Tuning a minibinder against a Bacillaceae amino acid decarboxylase

The target, an amino acid decarboxylase from Bacillaceae or possibly one domain of it: MFEIIDKKAVMDIRERVAKGEHPRREILNFIKAAPVGTIFEIHLPHRGEPLIANLQSFGMNVIVNEIEPMHFRLMAVKLAEL

The starting minibinder, 72 residues long: SEEEERRFREALGKTFKMIQLLIDGKREEFEESFRSFSGEEREVAIAFVENYPEFFTPEQQRRLLEAMRRLS

Co-folded model of the target and the binder:
């Protein structure tokens, strides 16, 4: 196991987005505050291009997969302070 | 040590860039990238893909491991 990657945060915002919420700022603030070495698993009803673009602007690598219709899983890891 | 952690973070960063090549269908670029890795970097890449399946579809994970093991 990788000792440096020792934390995981799981966020499922599909229901909130379906209700018309757009919690991108909240997610970004959470990621900025999280310790280095945290894995983020975010579940979305769409691909999440604005969120991806923001994370990439931080220098983070992001992998997004469609799990099924209206269910995307975004994975990222924080390797450095932002 | 801080030096070991720094090398690990650098290896993992290279790993993510390499993985994106395969996901994008750029198999030859992926293989060239992996061949350029040091032995330590190759170990990090394989271990990450093995231990963090949630980053991948089952197909992506299978393709990555098969390719990296064949090239090792």
């Amino acid at each position: 196991m990788f000792e440096i990657i020792d934390k995981k945060a799981v966020m499922d915002i599909r229901e909130r987005v379906a209700k018309g919420e757009h919690p991108r700022r909240e997610i970004l603030n959470f990621i900025k505050a999280a310790p280095v070495g945290t894995i983020f698993e975010i579940h979305l009803p769409h691909r999440g291009e604005p969120l991806i673009a923001n994370l990439q602007s931080f220098g983070m690598n992001v992998i997004v997969n469609e799990i099924e219709p209206m269910h995307f899983r975004l994975m990222a890891v924080k390797l450095a302070e932002l | 040590s801080e030096e070991e952690e720094r090398r690990f973070r650098e290896a993992l960063g290279k790993t993510f860039k390499m993985i994106q090549l395969l996901i994008d269908g750029k198999r030859e670029e992926f293989e060239e990238s992996f061949r350029s890795f040091s032995g330590e970097e190759r170990e990090v890449a394989i271990a990450f893909v093995e231990n963090y399946p949630e980053f991948f579809t089952p197909e992506q994970q299978r393709r990555l491991l098969e390719a990296m093991r064949r090239l090792s």

The site is largely hydrophobic. The binder's first helix lies against target F2, I4 and I5 and continues across L79, V77, N61 and I63. Its third helix also meets target F2, and the following loop covers target I39, M75 and A76, with hydrogen bonds to N65 and R73.

Every structure and every shift in binding described here is predicted rather than measured. Each trial alters the reference, meaning the best design so far, and is compared with it.

1. Our model estimates that K17→G greatly diminishes binding. The lysine, in the first helix, has no lasting contact with the target, and glycine only grazes target N61. Elsewhere, binder E5, L12 and I23 lose packing. Glycine favors helices poorly, so it may unsettle the scaffold that holds these residues in place.

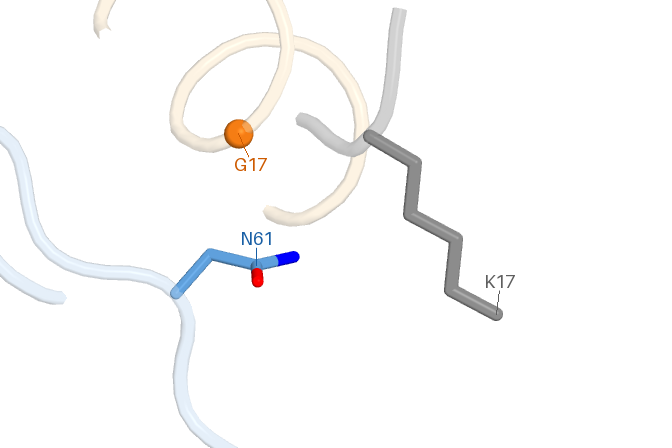
K17→G near target N61, with the old side chain in gray, the new in orange and the target in blue. Each close-up shows one of several predicted models, with close polar atoms joined by dashes; a bond that most other predictions lack is treated as absent in the text.

2. A47→F + F55→V in the binder is expected to lower affinity sharply. Position 47, in the third helix, rests on target F2 either way. In the loop, valine keeps target M75 but gives up I39 and A76. A side chain too short for this patch is a plausible cause, though the two changes are not separated.

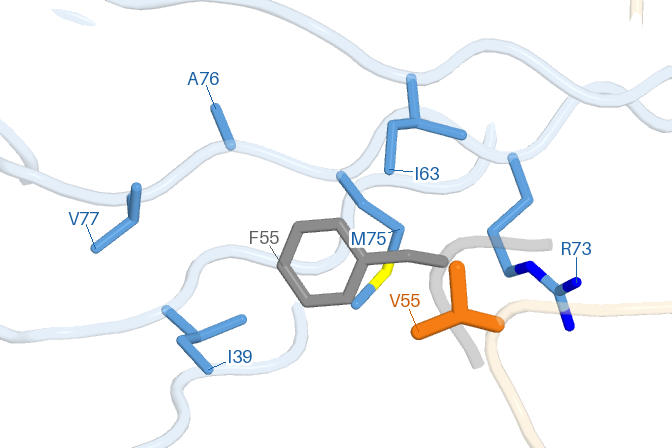
F55→V with target I39, I63, R73, M75, A76 and V77.

3. In silico, V44→I should raise affinity for the target. Both side chains, on the third helix, only brush target F2, so the contacts do not explain the gain. Isoleucine's extra carbon or greater helix preference may help. This design becomes the reference.

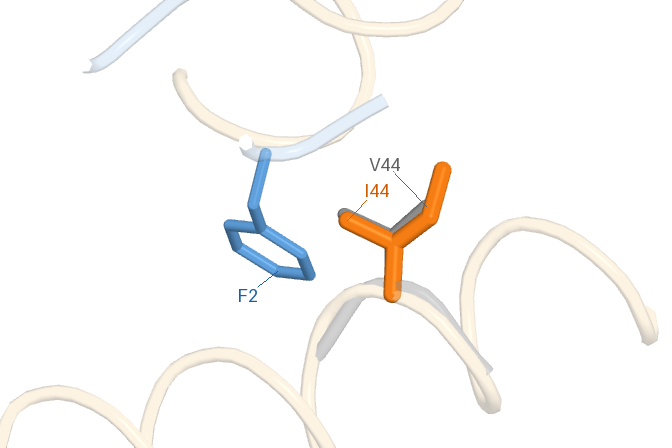
V44→I beside target F2.

4. By our model's estimate, G13→F leaves binding about the same. Glycine, in the first helix, skims target N61 and L79, whereas the ring settles on target G59. The helix gains contacts along target V62 to V64 and loses others at I4 and I5, perhaps an even trade. The reference keeps glycine.

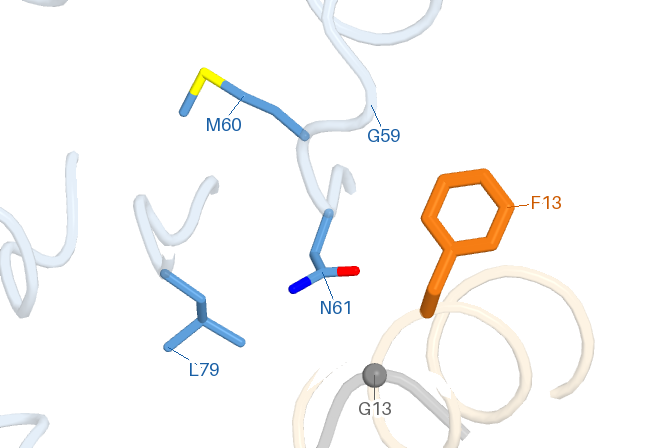
G13→F with target G59, M60, N61 and L79.

5. A11→L + I44→L is expected to weaken affinity considerably. Position 11, in the first helix, makes no stable target contact before or after. Leucine 44 sits more firmly on target F2 than isoleucine does, but binder E54 loses its salt bridge to target K8. Either leucine might disturb how the binder's helices fit together.

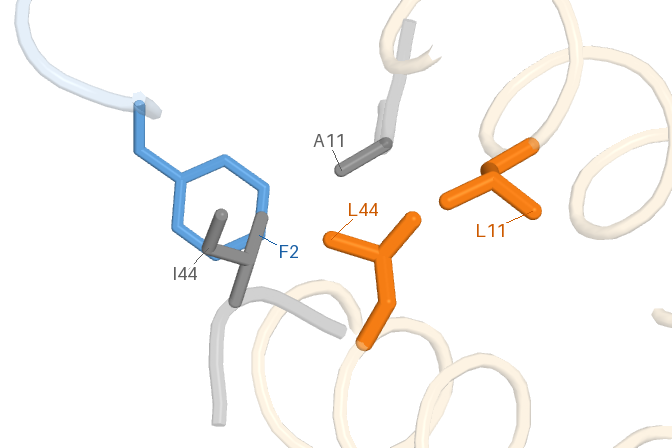
I44→L and A11→L, shown with target F2.

6. In silico, R9→I should lower affinity substantially. The arginine, in the first helix, lies against target L79 and hydrogen bonds to its backbone. Isoleucine reaches target V36, G37 and L79 but cannot form that bond, and binder Y52 and F55 come away from target I39. The added hydrophobic contact apparently fails to repay these losses.

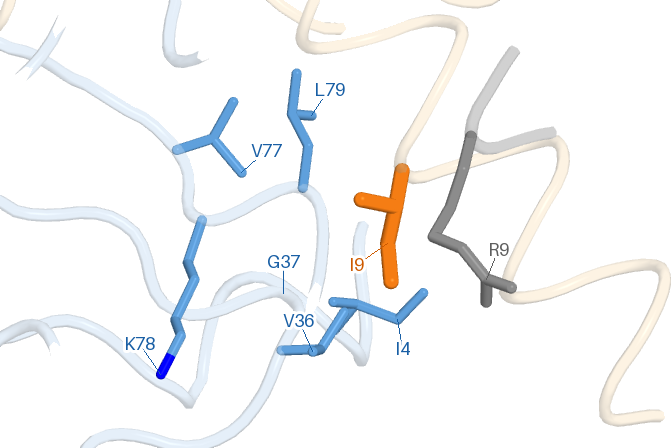
R9→I with target residues including V36, G37 and L79.

7. Our model estimates that E4→I + F8→Q diminishes binding. Near the start of the first helix, binder position 4 stays at the fringe of the interface. Binder F8 nestles against target M1, F2, I4 and I5, a stretch that glutamine meets only lightly. Poorer hydrophobic cover may contribute, but neither change is tested alone.

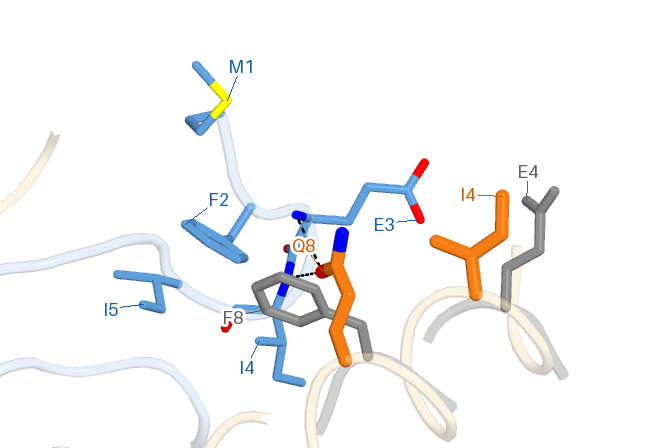
F8→Q and E4→I along target M1 to I5.

8. F8→Y in the binder is expected to leave affinity roughly intact. The binder shifts, and tyrosine holds none of phenylalanine's contacts. Farther along the helix, binder F16, I19 and Q20 engage target V62, I63 and V64, which may compensate. The change is not kept.

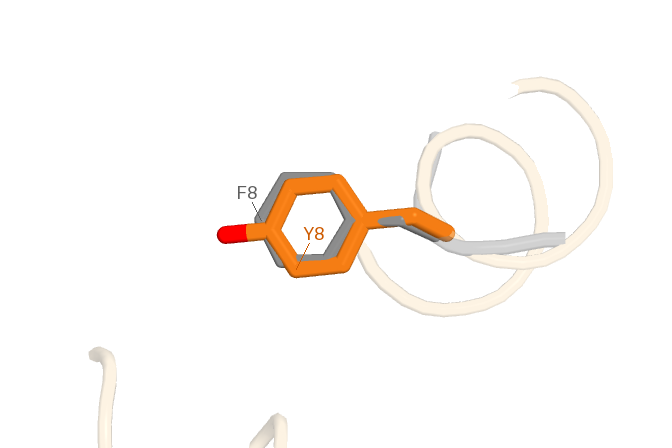
F8→Y, with the old binder overlaid on the new pose and no target residue near enough to draw.

9. In silico, F8→M should not appreciably alter affinity. Methionine retains target F2 and I4 while releasing M1 and I5, and binder L12 also picks up target F2 and I4. A flexible hydrophobic side chain seems an adequate substitute for the ring, but the reference stands.

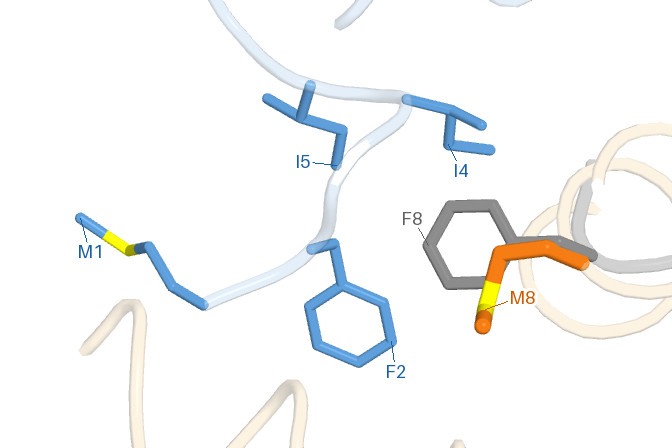
F8→M with target M1, F2, I4 and I5.

10. Our model predicts weaker binding for R9→K + F48→L. Lysine preserves the charge yet loses both the packing and the backbone hydrogen bond at target L79. Leucine 48, in the third helix, still meets target F2. Together with trial 6, this suggests that arginine's reach and hydrogen bonding matter, although F48→L may share the blame.

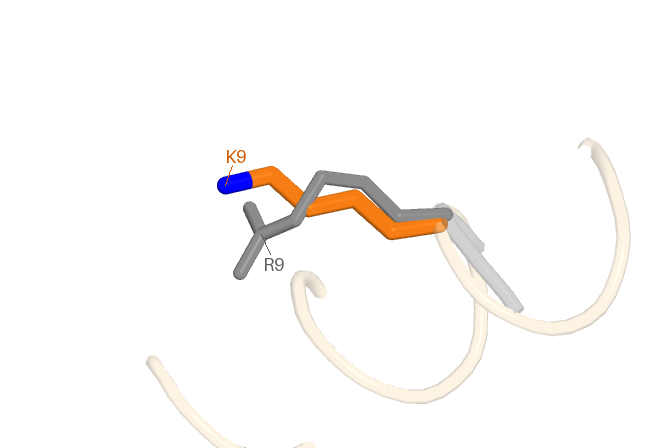
R9→K, with the old binder superimposed on the new pose and no target residue within drawing range.

11. G13→F + A47→V is expected to raise affinity for the target. The new ring lightly touches target G59, M60 and N61, while valine, like alanine, leans on target F2. The first helix trades contacts at target I4 and I5 for M1, F2 and L79. Since G13→F alone makes little difference, the gain probably comes from valine or from the pairing. Both changes enter the reference.

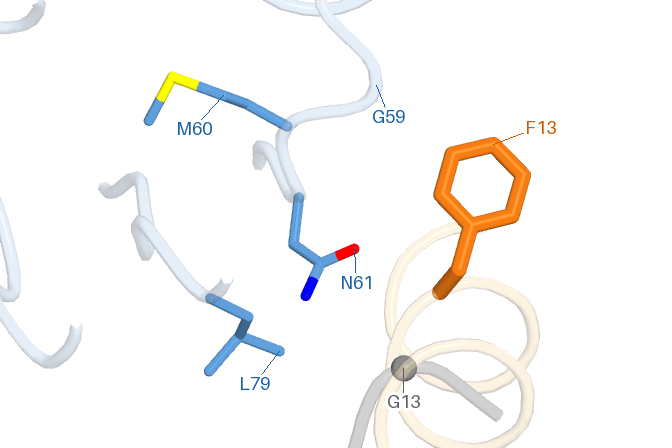
G13→F near target G59, M60, N61 and L79.

12. In silico, Q20→Y should cut affinity steeply. The glutamine, in the first helix, hydrogen bonds to the backbone of target V64. Tyrosine bonds to the backbone of target V62 instead and lies over N61 and V62, while the recently gained contacts at target M1, F2 and L79 disappear. Accommodating the bulky ring may displace the helix.

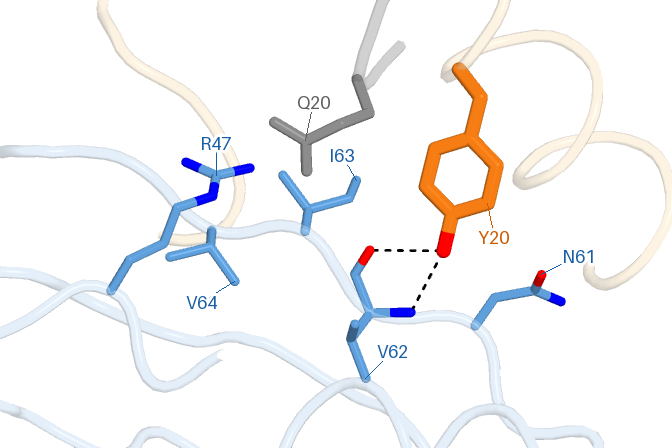
Q20→Y with target R47 and N61 to V64.

13. Our model estimates that F16→M boosts binding. In the middle of the first helix, methionine keeps target N61, V62 and I63 and lets go of V77. Binder F13 now presses on target Q56 and N61, and binder R9 on target A80, although a salt bridge from binder D24 to target R47 is among the losses. The slimmer side chain may let its neighbors seat better. This becomes the reference.

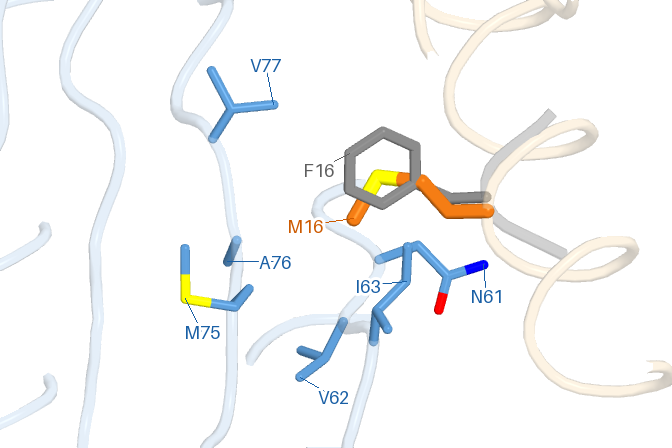
F16→M with target N61 to I63 and M75 to V77.

14. F55→Y in the binder is expected to reduce affinity greatly. In the loop, phenylalanine contacts target I39, I63, M75 and A76. Tyrosine gains a backbone hydrogen bond to target N65 but loses I63 and A76. The only added group is a hydroxyl, which probably fits poorly in this nonpolar patch.

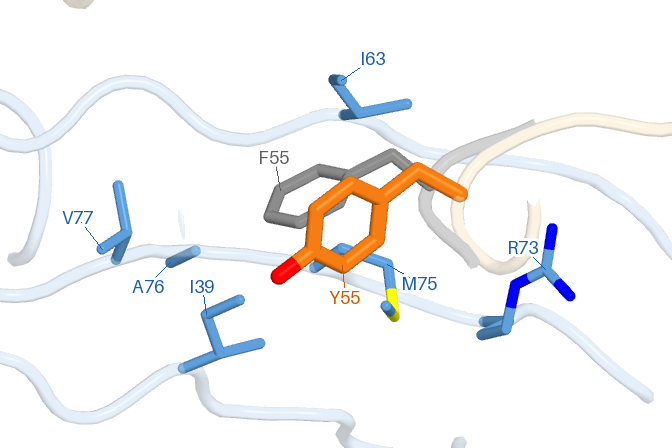
F55→Y with target I39, I63, R73, M75, A76 and V77.

15. In silico, F13→Y should leave affinity much as it is. Tyrosine loses target Q56 but preserves the packing on G59, M60 and N61 and the backbone hydrogen bond to N61. This target loop appears to tolerate a hydroxyl. The reference keeps phenylalanine.

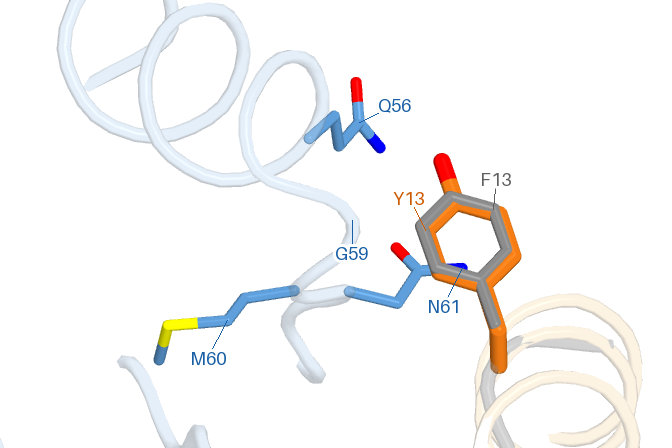
F13→Y with target Q56, G59, M60 and N61.

16. Our model estimates essentially no change in binding from E5→A. Early in the first helix, glutamate rests against target M1, which alanine scarcely reaches. The salt bridge between binder D24 and target R47 returns, so the lost contact may be either minor or offset. The change is not carried forward.

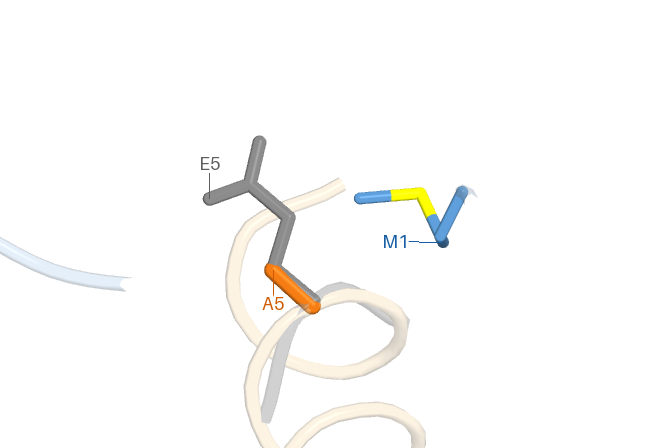
E5→A beside target M1.

The best design carries G13→F + F16→M + V44→I + A47→V. Its interface is modelled with confidence, and it is predicted to bind far better than the starting design.

Its sequence: SEEEERRFREALFKTMKMIQLLIDGKREEFEESFRSFSGEEREIAIVFVENYPEFFTPEQQRRLLEAMRRLS

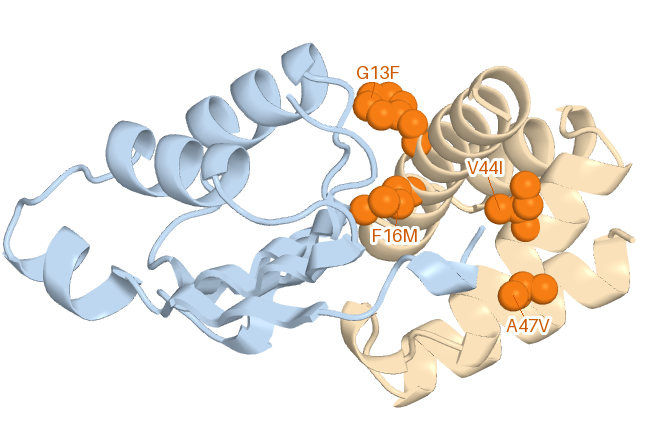
The final complex, with the target in pale blue, the binder in pale orange and side chains that differ from the start as orange spheres.

The predictions favor a binder that covers three neighboring surfaces with well-fitted hydrophobic side chains. Around target F2, they favor the branched binder residues I44 and V47 alongside the aromatic F48 and Y52. Along target G59 to I63, they favor a flexible methionine at binder position 16, supported by I19 and a ring at 13, either phenylalanine or tyrosine. Over target I39, I63, M75 and A76, they favor phenylalanine at binder position 55. Among polar residues, they favor keeping binder R9 against target L79 and binder Q20 bonded to the backbone of target V64.

Binder position 5 tolerates alanine, and position 8 methionine or tyrosine. The predictions argue against glycine at 17, isoleucine at 9 and tyrosine at 20 or 55. Valine at 55, phenylalanine at 47, leucine at 44, glutamine at 8 and lysine at 9 also warrant caution, though each is seen only in a pair of changes.